Client: My target is the phosphocarrier protein HPr from Planctomycetota. The site is a mostly helical patch bordered by acidic strands.

Target sequence: MAENSLTRVVTVNNSQGLHARPAHALVNLTSQYDCDIEIIRDGEAVDGKSILAILTLGAEQGIQLTLRATGRDADDALEALEEQFAKGFGENGDEAQEQESQTSG

Starting minibinder: SNYLSKEEVIRRAERATGRLLEELGDGAPAKARILRRALSILKSAAENASPAMFYLLAREFFQIVPRLSREYAEELAQ

Predicted complex (target, then binder):
């Protein structure tokens, strides 16, 4: 099959942004798919399979990112990533609850 | 063991950063920004992340440095 480059726009929903924990979860997911994945912020693309590279984007809550996937699993990867970005990679609610329950203020 | 402590990892990361920043000079400001940000992230992880996350990020840091150096050398050759 000829390679198709697919894109999807997502929003960072994590209250502390794409910091190390969600970035690690992101890479665990992207590593399962047979495709190249790039994450693009304001024209700056990074490897979607590198935790540290993702962190250098400095993507805070509310920032929109373009996901670009190329290869056999591109559509499936983008679908899974879109779902996980919407859920904050499972962190947003737990982190917010822990913050409230642990702080006296 | 106590292979490298977090402190020794950070010292090595700082030295590698310094050497690459000298190599880049003013010729690759985006790479310099990426490198400085990567170092800042690693230092923050030493204080705020699990040990497993810290050492994972450290491993990636030391892969990024030669990659940036190689990319810069390739750009100069074009």

How do they meet?

Consultant: Binder A38, I41, L57, F61 and I64 gather around target L52. Binder E60 hydrogen-bonds to target S50 and the backbone of I51 and L52, and binder R37 to the backbone of target T56. All structures and binding effects here are computed predictions, not laboratory measurements.

Client: Call the best design so far the reference. What does A49S+E60Q do to the starting binder?

Consultant: Predicted affinity rises, making this the reference. Binder position 49 has no steady contact. Q60 keeps glutamate's hydrogen bonds but stops packing against target I51, while binder R37 gains a bond to target L57's backbone. This design alone cannot separate the two substitutions.

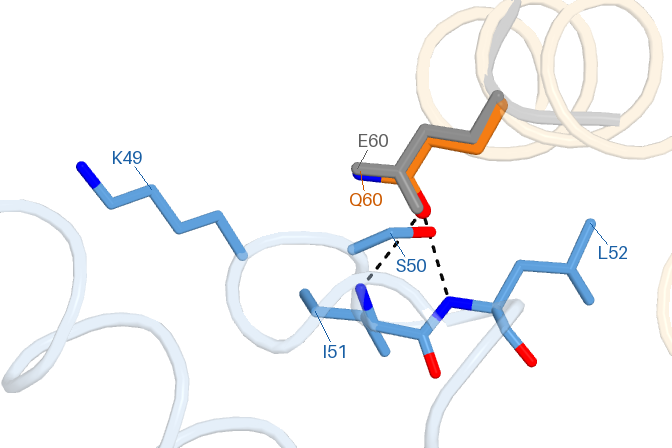
E60Q near target S50, I51 and L52, with the old binder overlaid on the new pose: old side chain gray, new orange, target blue. Dashes in these pictures mark polar contacts in a single prediction; only those that persist from model to model count as bonds in the text.

Client: What about R37K+I41K+R67Y?

Consultant: The predicted effect is strongly negative, and no reliable binding arrangement emerges. In the reference, R37 bonds to the target backbone, I41 rests against target L52, L55 and T56, and R67 forms a salt bridge with target E38. Burying lysine's charge at 41 is one plausible cost.

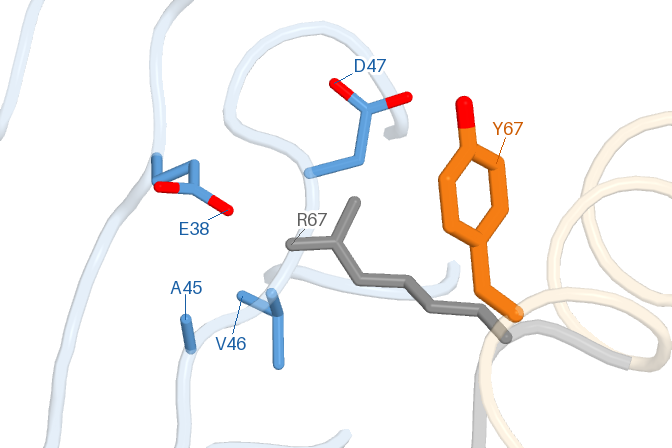
R67Y overlaid on the earlier pose, near target E38 and V46.

Client: And I34Y+Q60Y?

Consultant: Predicted affinity falls steeply. Y34 touches target T56 as isoleucine does. Y60 lies against target S50, I51 and L52 but loses glutamine's hydrogen bonds, suggesting that packing cannot replace them, though Y34 may contribute.

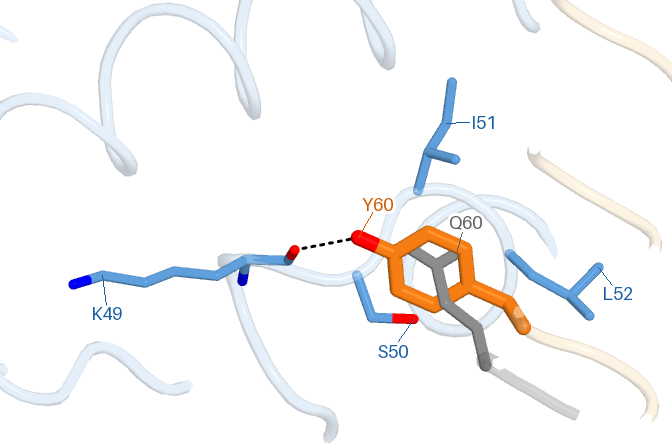
Q60Y beside target S50, I51 and L52.

Client: What does R37F do alone?

Consultant: The modelled interaction gets much weaker, and the binder cannot be placed with confidence. R37 hydrogen-bonds to the backbone of target T56 and L57. Phenylalanine's ring has no donor for those backbone oxygens, which probably explains the loss.

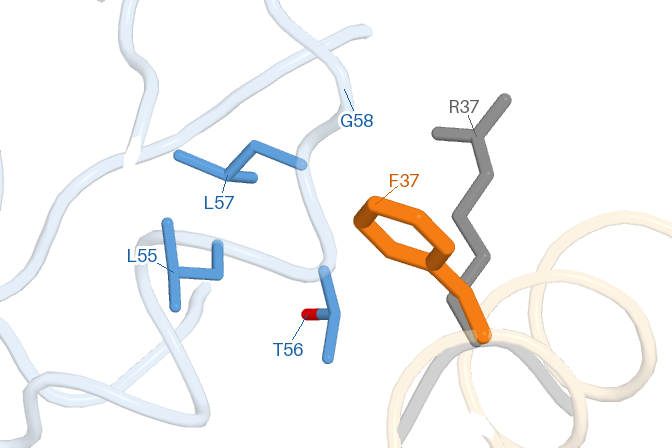
R37F overlaid on the earlier pose, near target T56 and L57.

Client: How does I34R fare?

Consultant: Predicted affinity rises sharply, and this becomes the reference. Isoleucine only packs against target T56. Arginine keeps that contact, adds a hydrogen bond to it, and reaches target E44 for a salt bridge. Its length and charge seem to suit the boundary between helix and acidic strand.

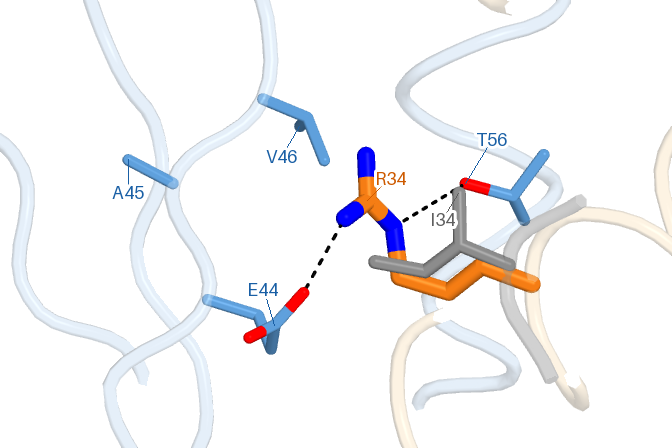
I34R with target E44 and T56.

Client: What happens with R37F+L57V?

Consultant: The predicted effect is heavily negative, with no dependable pose. The substitutions remove arginine's bond to target T56's backbone and shorten a side chain touching target L52. R37F is damaging alone, so valine's share is unknown.

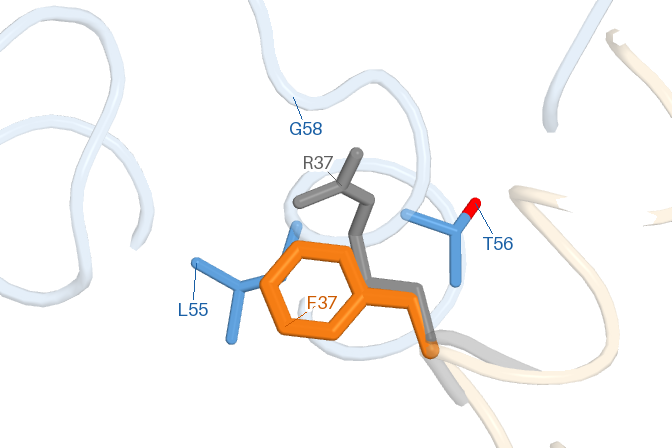
R37F near target T56 and G58.

Client: And K31R+L57A+Q60K?

Consultant: The modelled interaction gets far weaker, leaving the placement uncertain. In the reference, K31 pairs with target E44, while binder L57 and Q60 meet target L52. Lysine cannot accept hydrogen bonds from backbone amides as glutamine can, a possible cause that this combination does not isolate.

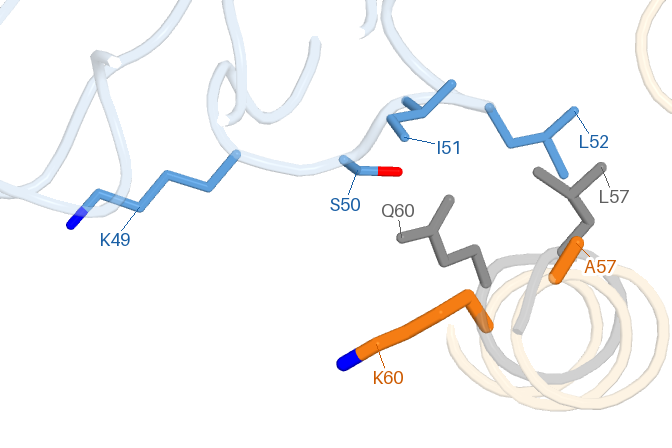
Q60K and L57A overlaid on the earlier pose, near target S50, I51 and L52.

Client: What comes of A30Q+L57D+R67Y?

Consultant: Predicted affinity falls a long way, and no convincing complex forms. The original residues contact target E44, L52 and E38, respectively. A charged aspartate beside leucine and the removal of a salt bridge could both hurt.

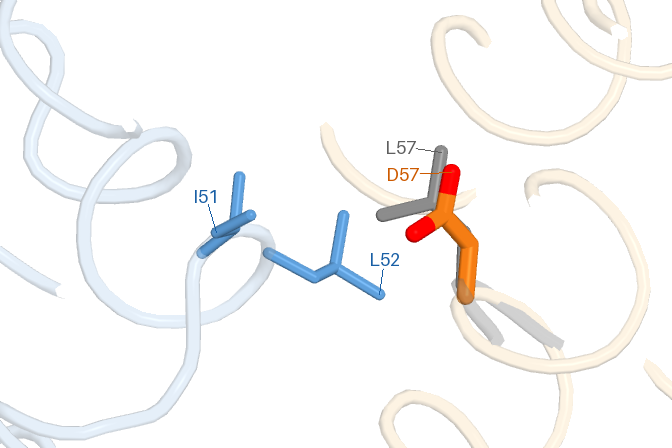
L57D overlaid on the earlier pose, beside target I51 and L52.

Client: What about reverting with S49A?

Consultant: Predicted affinity is essentially unchanged, so the reference keeps S49. Neither residue in this binder loop steadily touches the target. That hints that E60Q supplies the earlier gain, although the background now differs.

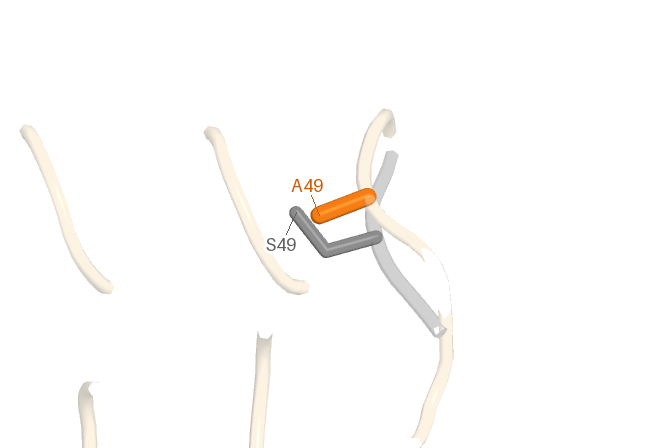
S49A, with no target residue close enough to draw.

Client: How about E22K+R34I+F61H?

Consultant: The modelled interaction weakens greatly. Binder position 22 stays off the interface. I34 touches target E44 and T56 without arginine's salt bridge or hydrogen bond, and H61 offers target L52 a more polar ring than phenylalanine. Both interface changes may cost something.

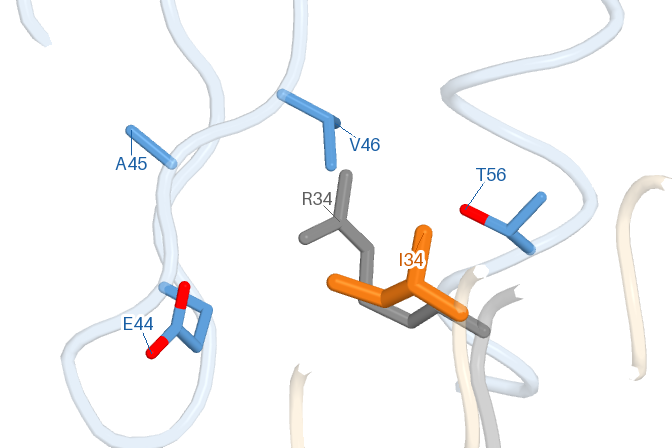
R34I beside target E44 and T56.

Client: What does A30V+F61W+R67L do?

Consultant: It has a large negative predicted effect. V30 still meets target E44 and W61 still meets target L52, but L67 loses the salt bridge to target E38 and finds no replacement. That loss, or crowding from the bulkier residues, may be responsible.

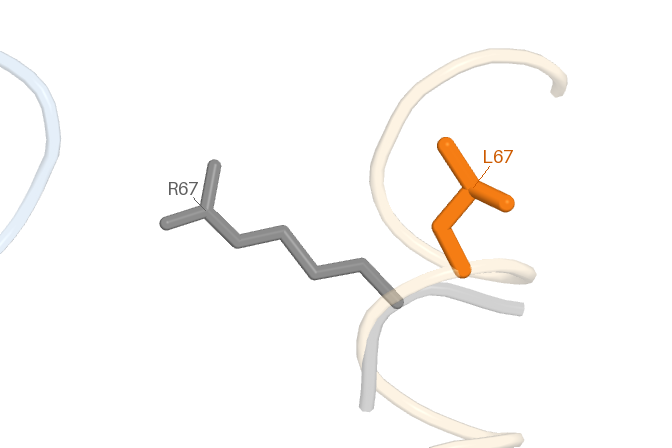
R67L, with the old binder overlaid on the new pose and no target residue near enough to draw.

Client: And A30D+A38G+E71R?

Consultant: Predicted affinity falls sharply. R71 removes one negative charge near target E44, but D30 introduces another, and G38 only grazes target L52, where alanine packs. Binder K31 and R67 lose their salt bridges, and R34 its hydrogen bond to target T56. Repulsion and a helix loosened by glycine are plausible causes.

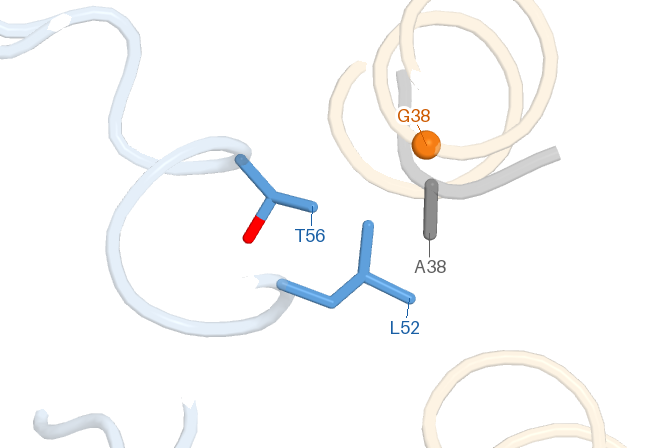
A38G near target L52 and T56.

Client: How does R37Q+L57M compare?

Consultant: The modelled interaction is much weaker. Q37 touches target T56 but loses the backbone bond and the contact with target G58, perhaps because glutamine is too short. Binder position 57 shifts from target L52 to I51, and R34 also loses its bond to target T56.

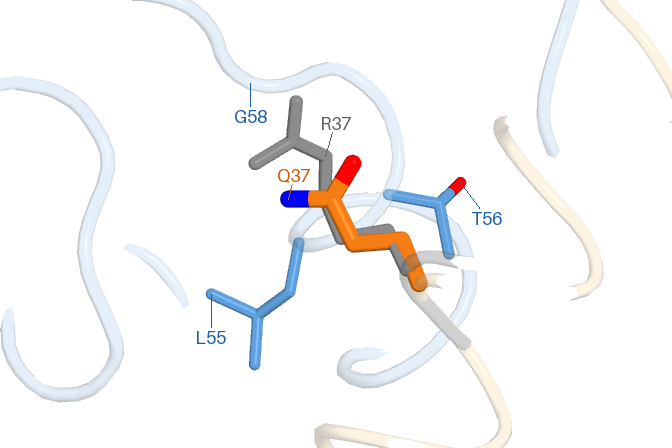
R37Q near target T56 and G58.

Client: What about R34K+R37M?

Consultant: The predicted effect is strongly negative. K34 retains the salt bridge to target E44, but neither new residue hydrogen-bonds to target T56, and binder R67 loses its pairing with target E38. Keeping the charge at 34 appears insufficient when both arginines go.

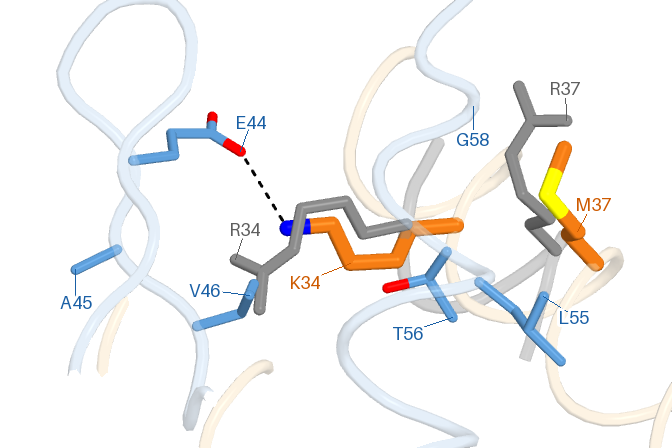
R34K and R37M with target E44, T56 and G58.

Client: And A38N+I41Y+I64K?

Consultant: Predicted affinity falls drastically, with no trustworthy pose. The original nonpolar side chains all surround target L52, with I41 also reaching target L55 and I64 target A53. Larger or more polar replacements probably fit this snug patch poorly.

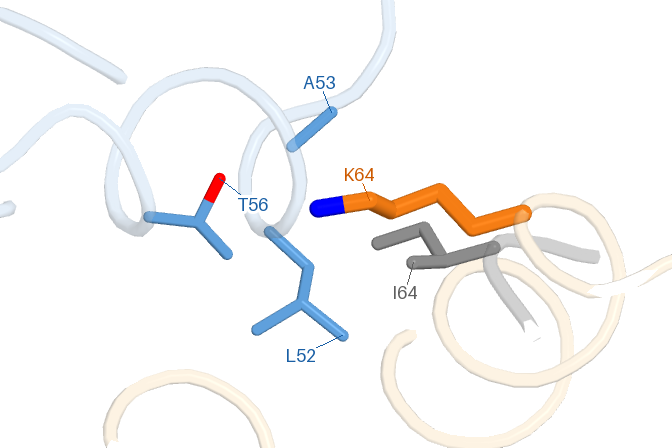
I64K overlaid on the earlier pose, near target L52 and A53.

Client: What is the effect of R34I+S69A?

Consultant: The modelled interaction gets weaker. Binder position 69 has no steady contact either way, so the likely cause is losing R34's salt bridge to target E44 and hydrogen bond to target T56. The steeper fall with E22K+R34I+F61H suggests that its other substitutions add a cost.

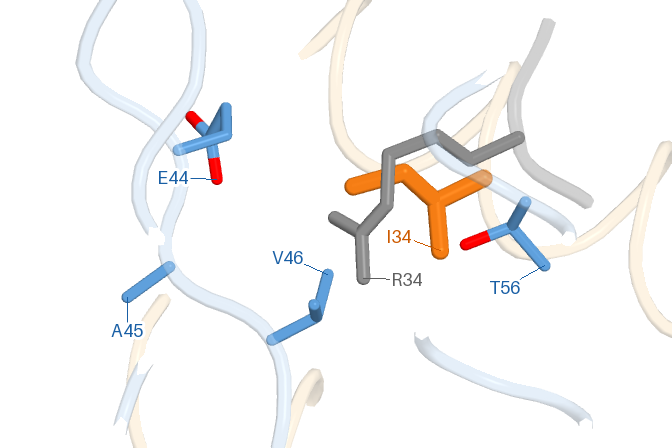
R34I near target E44, V46 and T56.

Client: What happens with K31Q+R37D?

Consultant: Predicted affinity falls steeply, and the binder's position is uncertain. Neutral glutamine cannot keep K31's salt bridge to target E44. Aspartate is much shorter than R37 and cannot donate its hydrogen bond to target T56's backbone. Either loss could matter, though the result fits every other design that replaces R37.

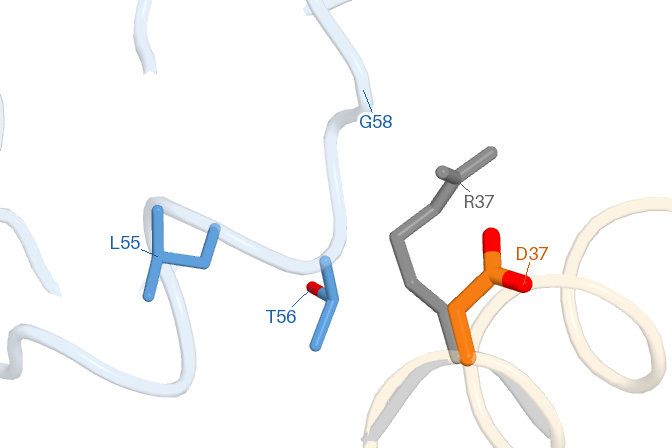
R37D overlaid on the earlier pose, near target L55, T56 and G58.

Client: How does L56H+Q60E+P66E fare?

Consultant: The predicted effect is positive, and this becomes the reference. H56 just brushes target I51, where leucine has no steady contact, and binder position 66 stays off the interface. E60 makes the same hydrogen bonds as glutamine, while binder L57 moves from target L52 to I51. These contacts do not explain the gain, and no single substitution can take the credit.

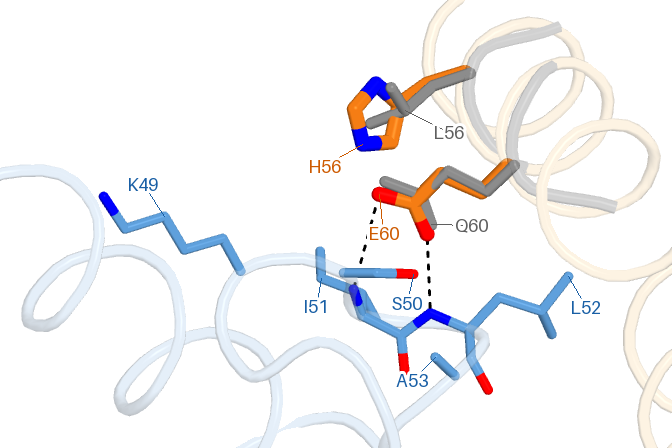
Q60E and L56H near target S50, I51 and L52.

Client: Which design is best overall?

Consultant: This last reference, whose predicted affinity is far above the starting binder's and whose interface is modelled with confidence. It carries I34R+A49S+L56H+P66E, with position 60 back at its original glutamate. Only I34R shows a gain in isolation.

Final sequence: SNYLSKEEVIRRAERATGRLLEELGDGAPAKARRLRRALSILKSAAENSSPAMFYHLAREFFQIVERLSREYAEELAQ

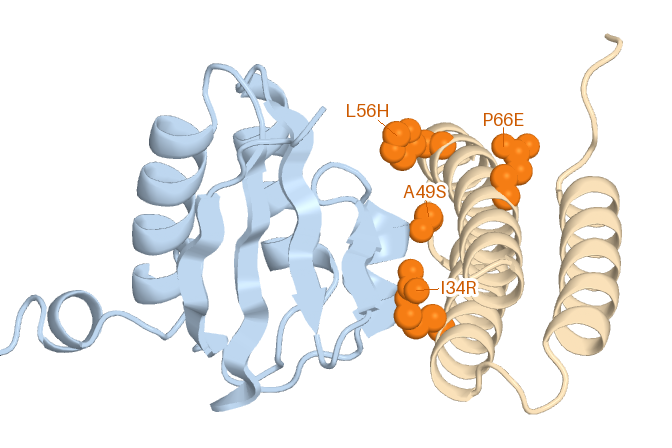
The whole final complex, with the target pale blue, the binder pale orange and the side chains that differ from the start as orange spheres.

Client: So what does this target want from a binder?

Consultant: The predictions favor a close-fitting nonpolar cluster around target I51, L52 and L55, supplied by binder A38, I41, L57, F61 and I64. Beside it, they favor a hydrogen-bond acceptor at binder position 60, glutamate or glutamine, to meet target S50 and the backbone of I51 and L52. Arginine is preferred at binder position 34, where it links target E44 and T56, and at 37, where it bonds to target T56's backbone. Binder K31 and R67 add positive charges opposite target E44 and E38.

The clearest things to avoid are replacing R37 and returning position 34 to isoleucine. The predictions also disfavor charged or oversized residues in the nonpolar cluster, tyrosine or lysine at 60, an acid at 30 and the loss of R67, although those lessons come from combined substitutions and are less certain.